The starting design is an antibody Fv against a bacterial blue (type 1) copper domain-containing protein. Its heavy chain sits on the target's loops, and its light chain reaches toward the neighbouring strands.

Target: MTVRAGTTVTWTNHDEEPHTVAASDGSFHSPGMGTGATFSHLFPATGTFDYVCSIHPMMHGTVVVTS

Starting Fv: VH: EVQLVESGGGLVQPGGSLRLSCAASGFTFSRYPMHWVRQAPGKGLEWVASIYPRKNLTSYADSVKGRFTISADTSKNTAYLQMNSLRAEDTAVYYCARPFFREEGDGFELKFYWGQGTLVTVSS VL: DIQMTQSPSSLSASVGDRVTITCRASQSRIPLFAWYQQKPGKAPKLLIYSVSTRASGVPSRFSGSRSGTDFTLTISSLQPEDFATYYCQQRYGNRWTFGQGTKVEIK

In silico complex, binder last:
């Protein structure tokens, strides 16, 4: 997933099980997200940001932020 | 209420085998990972193995890889640790642990449940 | 593999003292970092997860922080029930690593 700096990214949990969104560098983390819950984070600076679910290790992704 | 009960510990000779069980109740077994963590007497915590039953994903510490096998029976809400080729350094209390998101008010809180532990002693 | 170096291995302190325990990770990408408390004869108890989030029921005197690869647990004013052994823990992918533990004893 690639976005420009200054973009707000929104995650929505479409699964029956709860999840979290936690940045690998520690810069953001969501609370527990039930089905249909959302979490948003503003990305002000360029970089590559990996994220994971706190308890489901296969649930991961990357946000690439460009200028 | 979520509960985890370990069983199957005991005294075994070096080179022997033992199977530990962790019976779970009070939540959806297949949708949450299960972890085994051990603690040798007077020592710190050491992660042993993990399983995510829904995807049958397993992982092992290097110290036990090839000797221990983690598995799960979702129909019985139970995870297992088959321990083969046991060594004296495997002597420890073995805990099972599971994360769970508990609904609290209008959100979810992460709970990490631990069993009481089961002692494995590997000795001549 | 990720290595955790926890320091100190033990400390003596008085009720009311500020206590700081540090874990240093061997690498910088550690999204899942936690602190556990363990009392003799008991299973570990989660204190802090996601670096700085207190688990339910954990008093506000416990706090966690991170600077680079250094992770810190702080007890702002030690209470009698806080004498225990503390472990840091990290997870990367499906692998867990615990620190060696820090025993906090009464002075």
């Amino acid at each position: 997933m690639t976005v420009r700096a200054g973009t707000t990214v929104t995650w929505t949990n479409h699964d029956e099980e709860p999840h979290t969104v936690a940045a690998s560098d520690g810069s953001f983390h969501s609370p527990g997200m039930g089905t249909g819950a959302t979490f948003s984070h503003l990305f002000p600076a360029t970089g590559t940001f990996d994220y994971v679910c706190s308890i489901h290790p296969m649930m991961h992704g990357t946000v690439v932020v460009t200028s | 209420e979520v509960q985890l009960v370990e069983s199957g510990g005991g005294l075994v000779q070096p080179g022997g085998s033992l199977r530990l069980s962790c019976a779970a109740s009070g939540f959806t077994f297949s949708r949450y990972p299960m972890h085994w963590v051990r603690q040798a007497p007077g020592k710190g915590l050491e992660w042993v193995a993990s399983i995510y039953p829904r995807k049958n994903l397993t992982s092992y510490a290097d110290s036990v890889k090839g000797r221990f096998t983690i598995s799960a029976d979702t129909s019985k809400n139970t995870a297992y640790l088959q321990m083969n080729s046991l060594r004296a350094e495997d002597t420890a209390v073995y805990y099972c642990a599971r994360p769970f998101f508990r609904e609290e008010g209008d959100g979810f809180e992460l709970k990490f449940y631990w069993g009481q532990g089961t002692l494995v002693t590997v000795s001549s | 593999d990720i290595q955790m170096t926890q320091s100190p291995s033990s400390l003596s302190a008085s009720v009311g003292d500020r206590v700081t325990i540090t874990c240093r990770a061997s690498q910088s990408r550690i999204p899942l970092f936690a602190w556990y408390q363990q009392k003799p004869g008991k299973a570990p108890k989660l204190l802090i997860y996601s670096v700085s989030t207190r688990a339910s029921g954990v008093p506000s005197r416990f706090s966690g922080s991170r600077s680079g690869t250094d992770f810190t647990l702080t007890i702002s004013s030690l209470q009698p029930e806080d004498f225990a052994t503390y472990y840091c823990q990290q997870r990367y992918g499906n692998r867990w690593t615990f620190g060696q533990g820090t025993k906090v004893e009464i002075k």

Every structure here is a computer model, and every binding outcome is a prediction drawn from those models, not a measurement. Numbering runs sequentially along each chain rather than following an antibody scheme.

Heavy-chain Y32, P33, P99, F101 and L110 gather around target I55, while heavy-chain R31 and R54 face the acidic target pair E16 and E17. Light-chain P31 and L32 lie against target V52, and light-chain R29 pairs with target D50. Each trial is compared with the parent, the best design so far.

Trial 1 is heavy-chain F101Y with light-chain L32G. The phenylalanine packs against target P18, T20, G32 and I55, and the leucine against target V52 and S54. Predicted affinity is lower, and the model finds no reliable pose. Adding a hydroxyl to a packed ring could be costly, as could removing the leucine side chain.

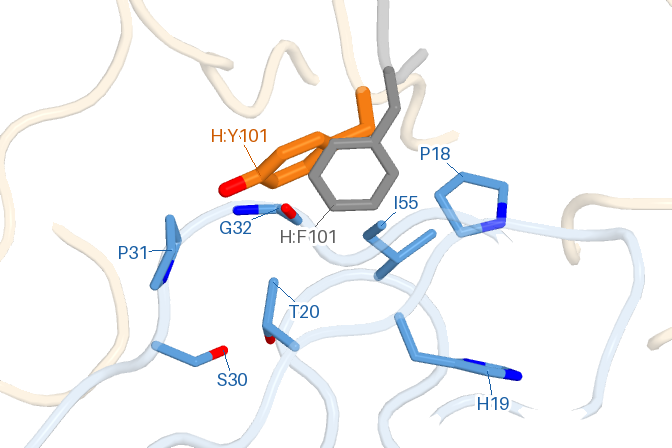
Heavy-chain F101Y near target P18, T20, G32 and I55, with the old side chain gray, the new one orange and the target's residues blue. Dashes in these pictures mark polar contacts in a single prediction; a bond that most other predictions lack is treated as absent in the text.

Trial 2 combines heavy-chain P33K with light-chain N94V. The proline rests on target I55, and the asparagine only grazes target P57. The pair is expected to hurt, and the pose becomes uncertain. A charged lysine beside a hydrophobic isoleucine is a plausible cause, though neither edit is tested alone.

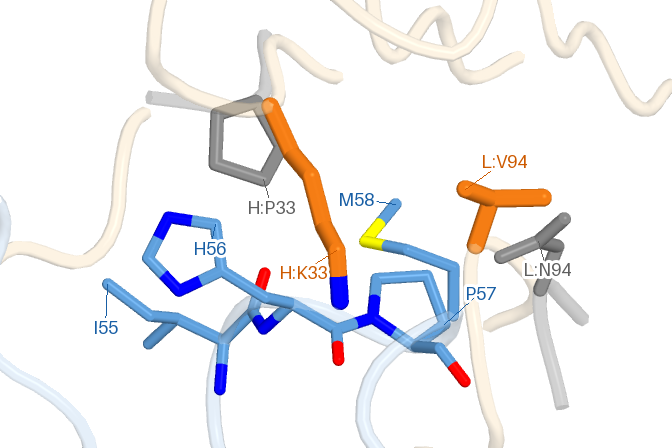
Heavy-chain P33K and light-chain N94V with target I55, H56, P57 and M58.

Trial 3 makes heavy-chain Y52N and light-chain L32H. The tyrosine lies against target H56 and M58, the leucine against target V52 and S54. Predicted affinity decreases, with no dependable placement. Both edits put more polar residues at packing positions, which probably suits these surfaces poorly.

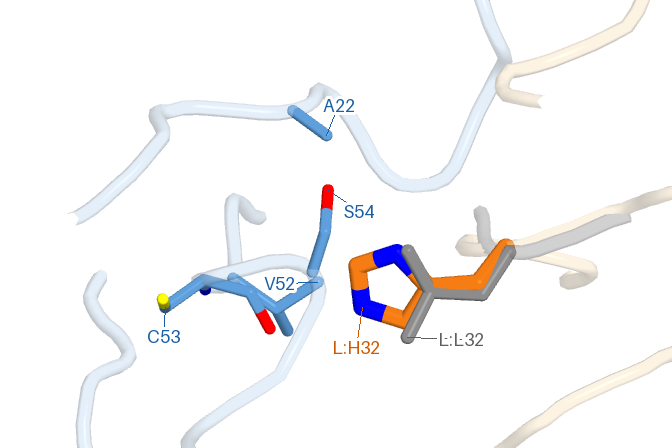
Light-chain L32H beside target A22, V52, C53 and S54.

Trial 4 is light-chain P31I/F33L. The proline contacts target S24 and V52, while the phenylalanine has no lasting target contact. Predicted affinity is about the same, so the parent stays. The isoleucine just brushes S24, and the leucine makes no steady contact either. Elsewhere, heavy-chain K55 gains a salt bridge to target D15 and heavy-chain R54 loses one to target E17, so the shifts may cancel.

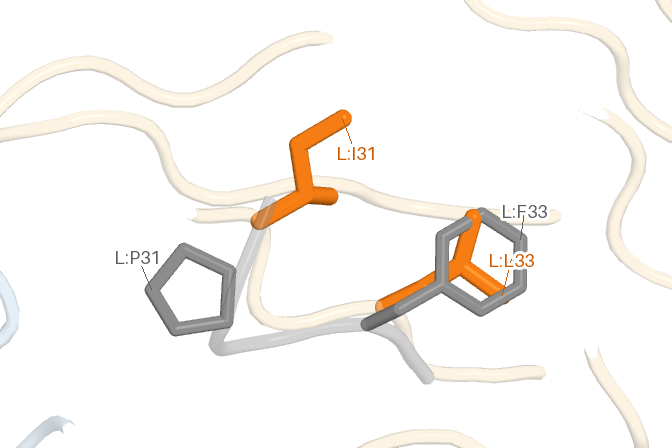
Light-chain P31I/F33L, with no target residue close enough to be drawn.

Trial 5 pairs heavy-chain L57F with light-chain R29L. The original leucine touches target M58, and the arginine forms a salt bridge with target D50. Little change in affinity is predicted. The phenylalanine keeps the M58 contact, the new leucine loses hold of the target, and heavy-chain K55 picks up target D15 and H56. The D50 salt bridge looks dispensable, at least in this combination.

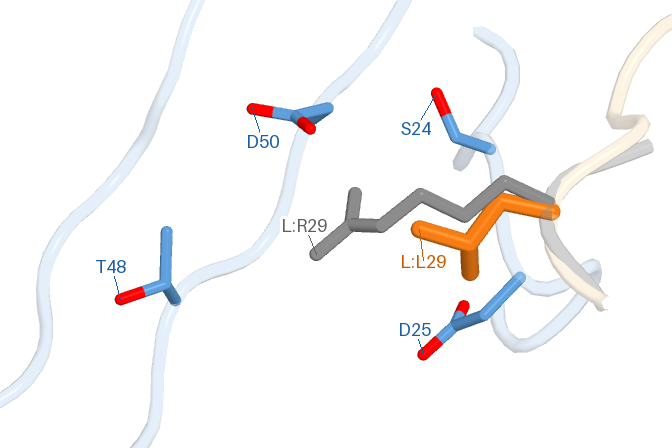
Light-chain R29L near target S24, D25, T48 and D50.

Trial 6 is heavy-chain R31V/F101L. The arginine makes salt bridges with target E16 and E17 and a backbone hydrogen bond to target H56, while the phenylalanine covers target P18, T20, G32 and I55. Predicted affinity holds level. The valine packs against E17 and P18 and keeps the backbone bond, and the leucine retains G32 and I55. Nonpolar packing apparently can stand in for those salt bridges.

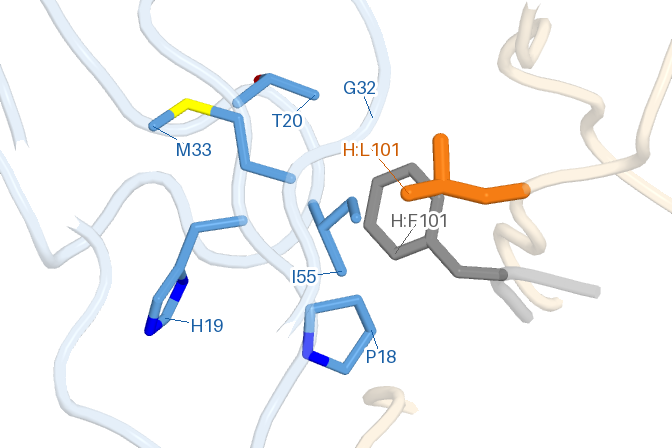
Heavy-chain F101L with target P18, T20, G32 and I55.

Trial 7 is heavy-chain R31M/L57K, replacing the same arginine at target E16 and E17 and the leucine on target M58. Predicted affinity increases, and this becomes the parent. The methionine packs along both glutamates, while the lysine makes no stable contact. Heavy-chain Y52 gains target P57, heavy-chain K55 pairs with target D15, and light-chain Y49 reaches target S54. Methionine may suit the glutamates' nonpolar stems, but the contacts don't settle which edit helps.

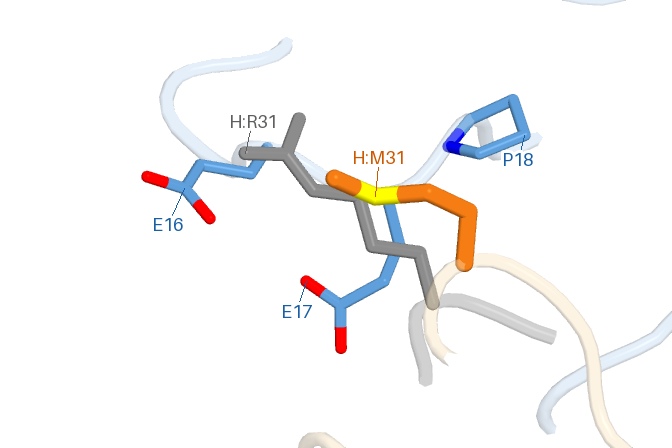
Heavy-chain R31M beside target E16, E17 and P18.

Trial 8 tries heavy-chain K55R with light-chain T53K. The original lysine bridges target D15 and E17, and the threonine touches target H29. There is no clear predicted gain or loss, and the parent is kept. The arginine preserves the salt bridges and adds target M59, while the new lysine stays on H29. Some light-chain contacts with target S54 and P57 disappear. Either positive side chain seems to satisfy the acidic loop.

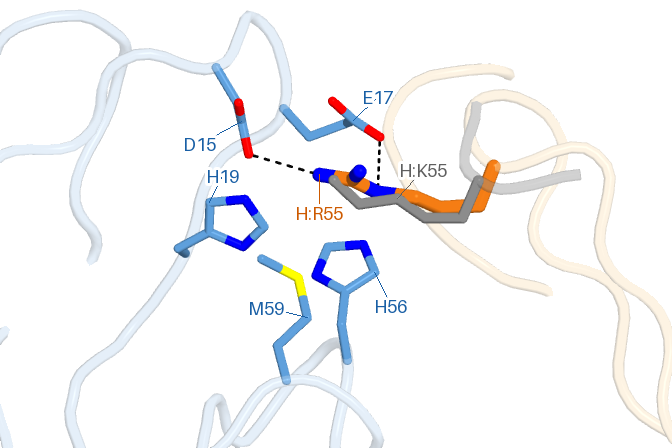
Heavy-chain K55R near target D15, E17, H56 and M59.

Trial 9 is light-chain G93W/N94I. The glycine has no steady contact, and the asparagine skims target P57 and M58. The result is a large predicted loss, with no trustworthy pose. Such faint contacts don't explain it. Perhaps CDR-L3 needs glycine's flexibility or lacks room for the added bulk.

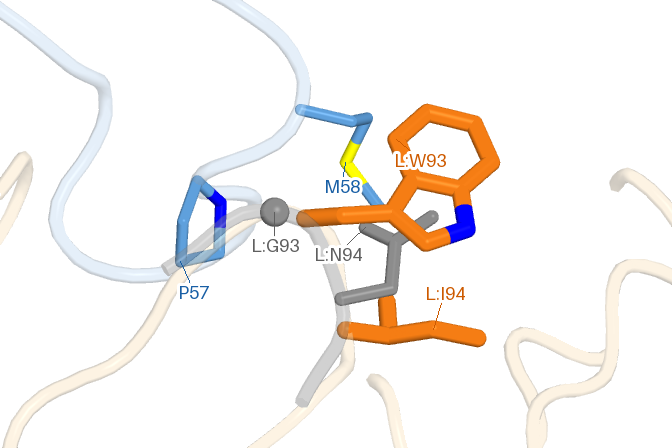
Light-chain G93W/N94I next to target P57 and M58.

Trial 10 combines heavy-chain Y32W with light-chain V51R. The tyrosine sits on target P18 and I55, and the valine on target G26. Predicted affinity is much lower, and the binder cannot be placed with confidence. Both replacements are larger, so crowding at either site is possible.

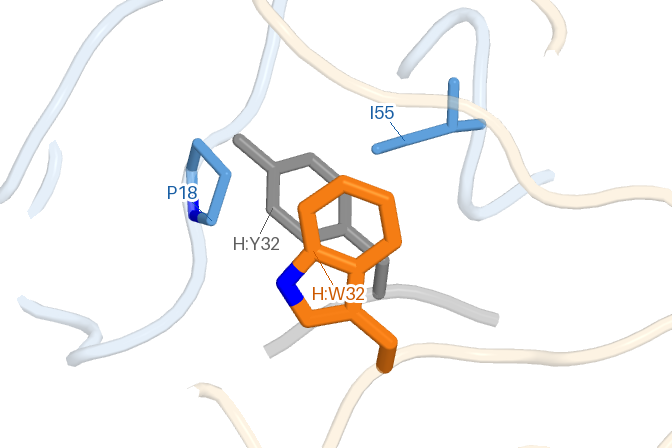
Heavy-chain Y32W with target P18 and I55.

Trial 11 makes heavy-chain P99G and light-chain S52N. The proline contacts target I55, and the serine hydrogen-bonds to the backbone of target G26. These edits are expected to hurt badly, and no convincing pose emerges. Glycine may loosen the base of CDR-H3, or asparagine may fit the serine's bonding geometry poorly.

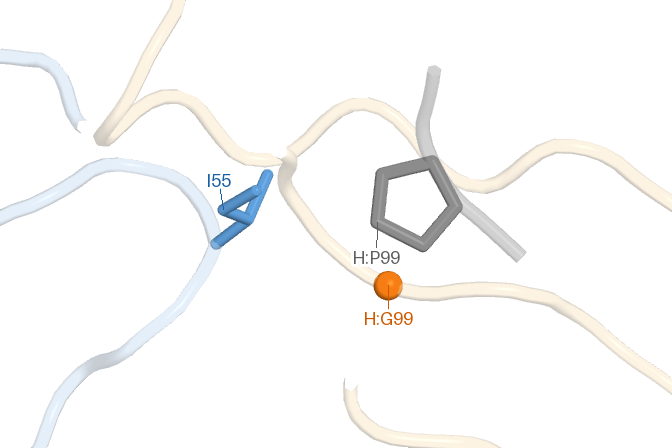
Heavy-chain P99G beside target I55.

Trial 12 is heavy-chain P33I/K55H, changing the proline on target I55 and the lysine that pairs with target D15 and E17. Predicted affinity decreases sharply, and the pose is unresolved. Histidine is shorter and mostly neutral, so it probably cannot maintain those salt bridges. Isoleucine may also distort a loop that proline holds in shape.

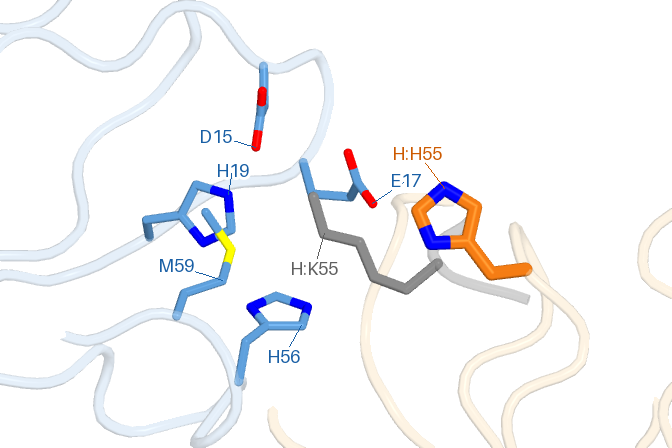
Heavy-chain K55H near target D15, E17, H19 and H56.

Trial 13 is light-chain S50L/V51G. The serine hydrogen-bonds to target S54, and the valine touches target G26. This gives a predicted loss. The leucine contacts target H29 instead, and the glycine has no stable partner. Heavy-chain P99 and L110 also come off target I55, and heavy-chain F108 loses its backbone bond to target G32, suggesting that the change disturbs how the whole Fv sits.

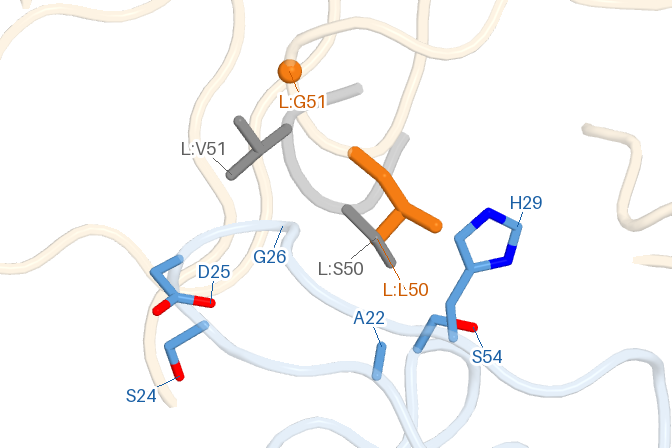
Light-chain S50L/V51G with target G26, H29 and S54.

Trial 14, light-chain S50R/V51S, alters the same serine at target S54 and valine at target G26. Predicted affinity is lower, and the pose is in doubt. Like the previous trial, it enlarges the serine and shrinks the valine, so the original sizes may matter here.

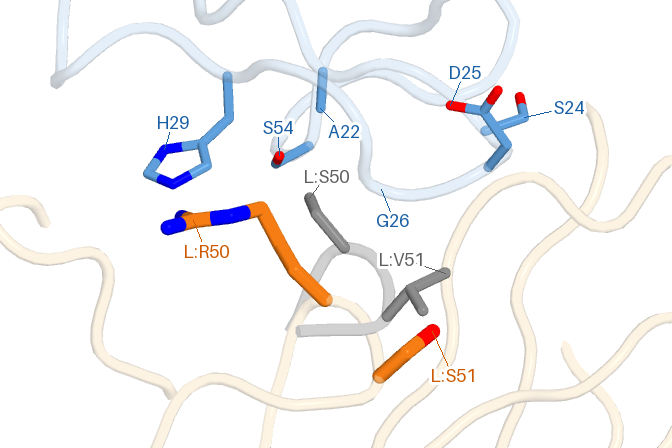
Light-chain S50R/V51S near target D25, G26, H29 and S54.

Trial 15 is light-chain I30L/P31I. The original isoleucine barely reaches target S24, and the proline's backbone hydrogen-bonds to it. Predicted affinity is much higher, making this the new parent. Light-chain L30 packs against target D50 and H60 and makes a backbone hydrogen bond to D50, while light-chain I31 keeps the S24 bond. Light-chain R29 and R66 add packing on target D50 and D25 respectively, though some heavy-chain packing on target I55 and G32 is lost. CDR-L1 seems to settle against the strands. P31I appeared in the neutral trial 4, which points toward the leucine, but the parent and partner edit both differ.

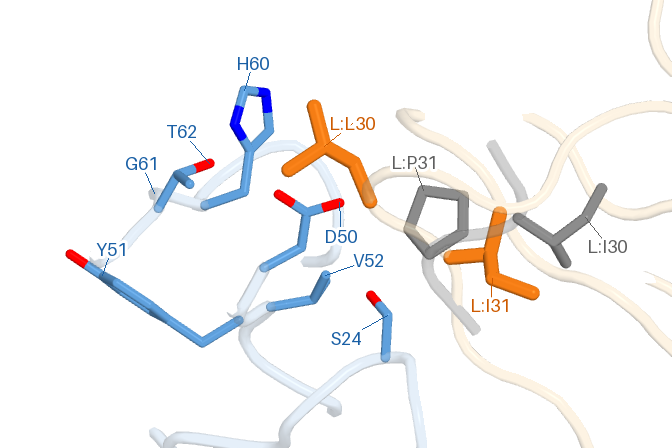
Light-chain I30L/P31I beside target S24, D50, V52 and H60.

Trial 16 is light-chain S28G/L30H. The serine makes only glancing contact with target S24, and the leucine lies on target D50 and H60. The pair is expected to help, and it is carried forward. The histidine keeps that packing and hydrogen-bonds to target D50, T62 and the backbone of G61, while the glycine still just skirts S24. A ring that both packs and hydrogen-bonds likely suits this polar strand surface, although the glycine could contribute through loop shape.

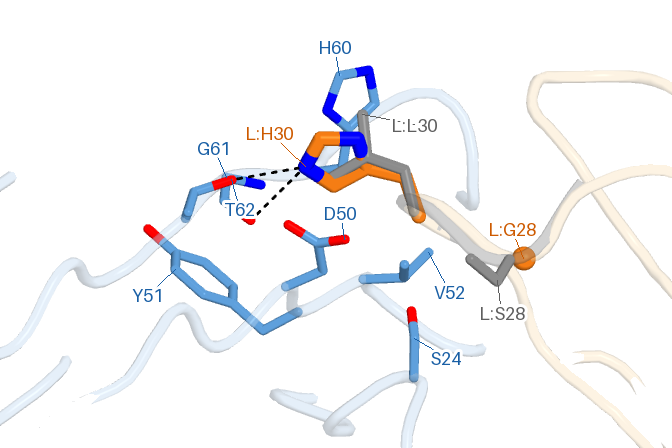
Light-chain S28G/L30H with target S24, D50, H60, G61 and T62.

Trial 17 pairs heavy-chain P33L with light-chain R91Y. The proline rests on target I55, and the arginine hydrogen-bonds to the backbone of target S54. A large predicted loss follows, with no reliable pose. Tyrosine may be unable to reproduce the arginine's bond. Every variant replacing this proline has also fared worse, though always alongside another edit.

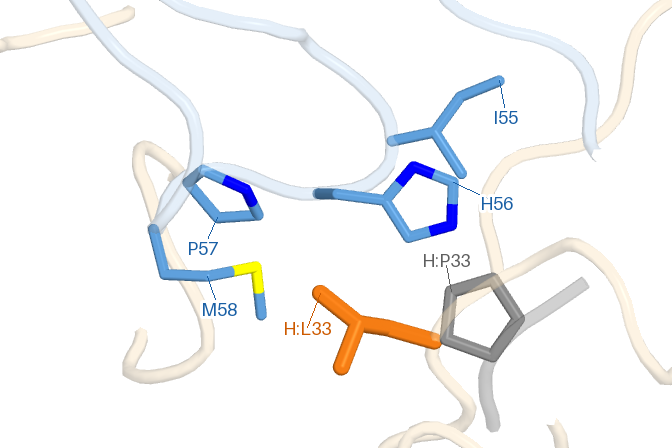
Heavy-chain P33L near target I55, H56, P57 and M58.

The best design overall comes from trial 16 and carries heavy-chain R31M/L57K and light-chain S28G/I30H/P31I. Its modelled interface is confident, and its predicted affinity is much higher than the starting design's.

Final Fv: VH: EVQLVESGGGLVQPGGSLRLSCAASGFTFSMYPMHWVRQAPGKGLEWVASIYPRKNKTSYADSVKGRFTISADTSKNTAYLQMNSLRAEDTAVYYCARPFFREEGDGFELKFYWGQGTLVTVSS VL: DIQMTQSPSSLSASVGDRVTITCRASQGRHILFAWYQQKPGKAPKLLIYSVSTRASGVPSRFSGSRSGTDFTLTISSLQPEDFATYYCQQRYGNRWTFGQGTKVEIK

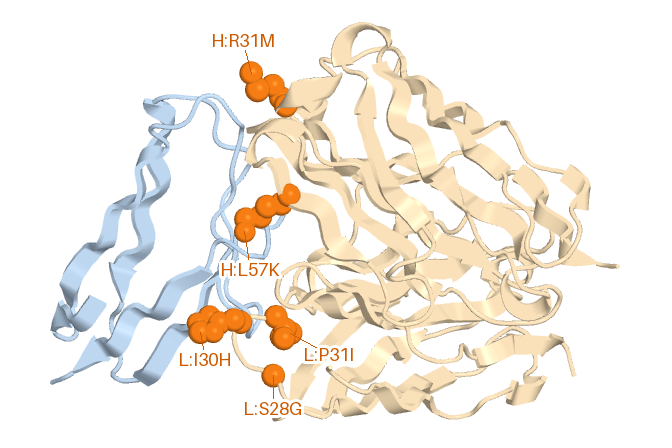
The final complex, with the target pale blue, the binder pale orange and the side chains that differ from the start shown as orange spheres.

The predictions favor a close, largely nonpolar fit around target I55, supplied by heavy-chain Y32, P33, F101 and L110, with leucine also tolerated at heavy-chain 101. Heavy-chain Y52 covers target H56 through M58, and light-chain L32 provides hydrophobic packing on target V52, S54 and P57. At the target's acidic D15 to E17 loop, they favor lysine or arginine at heavy-chain 55, while heavy-chain 31 can be nonpolar. On the strands around target D50 and H60 through T62, they favor a light-chain 30 side chain that both packs and hydrogen-bonds, as histidine does.

Because the edits come in pairs, the cautions are less specific. The predictions argue against replacing heavy-chain P33 or P99, shrinking light-chain L32 or making it polar, and adding bulk at heavy-chain 32 or light-chain 50 and 93. They also favor keeping light-chain V51 against target G26 and light-chain R91 bonded to the backbone of target S54.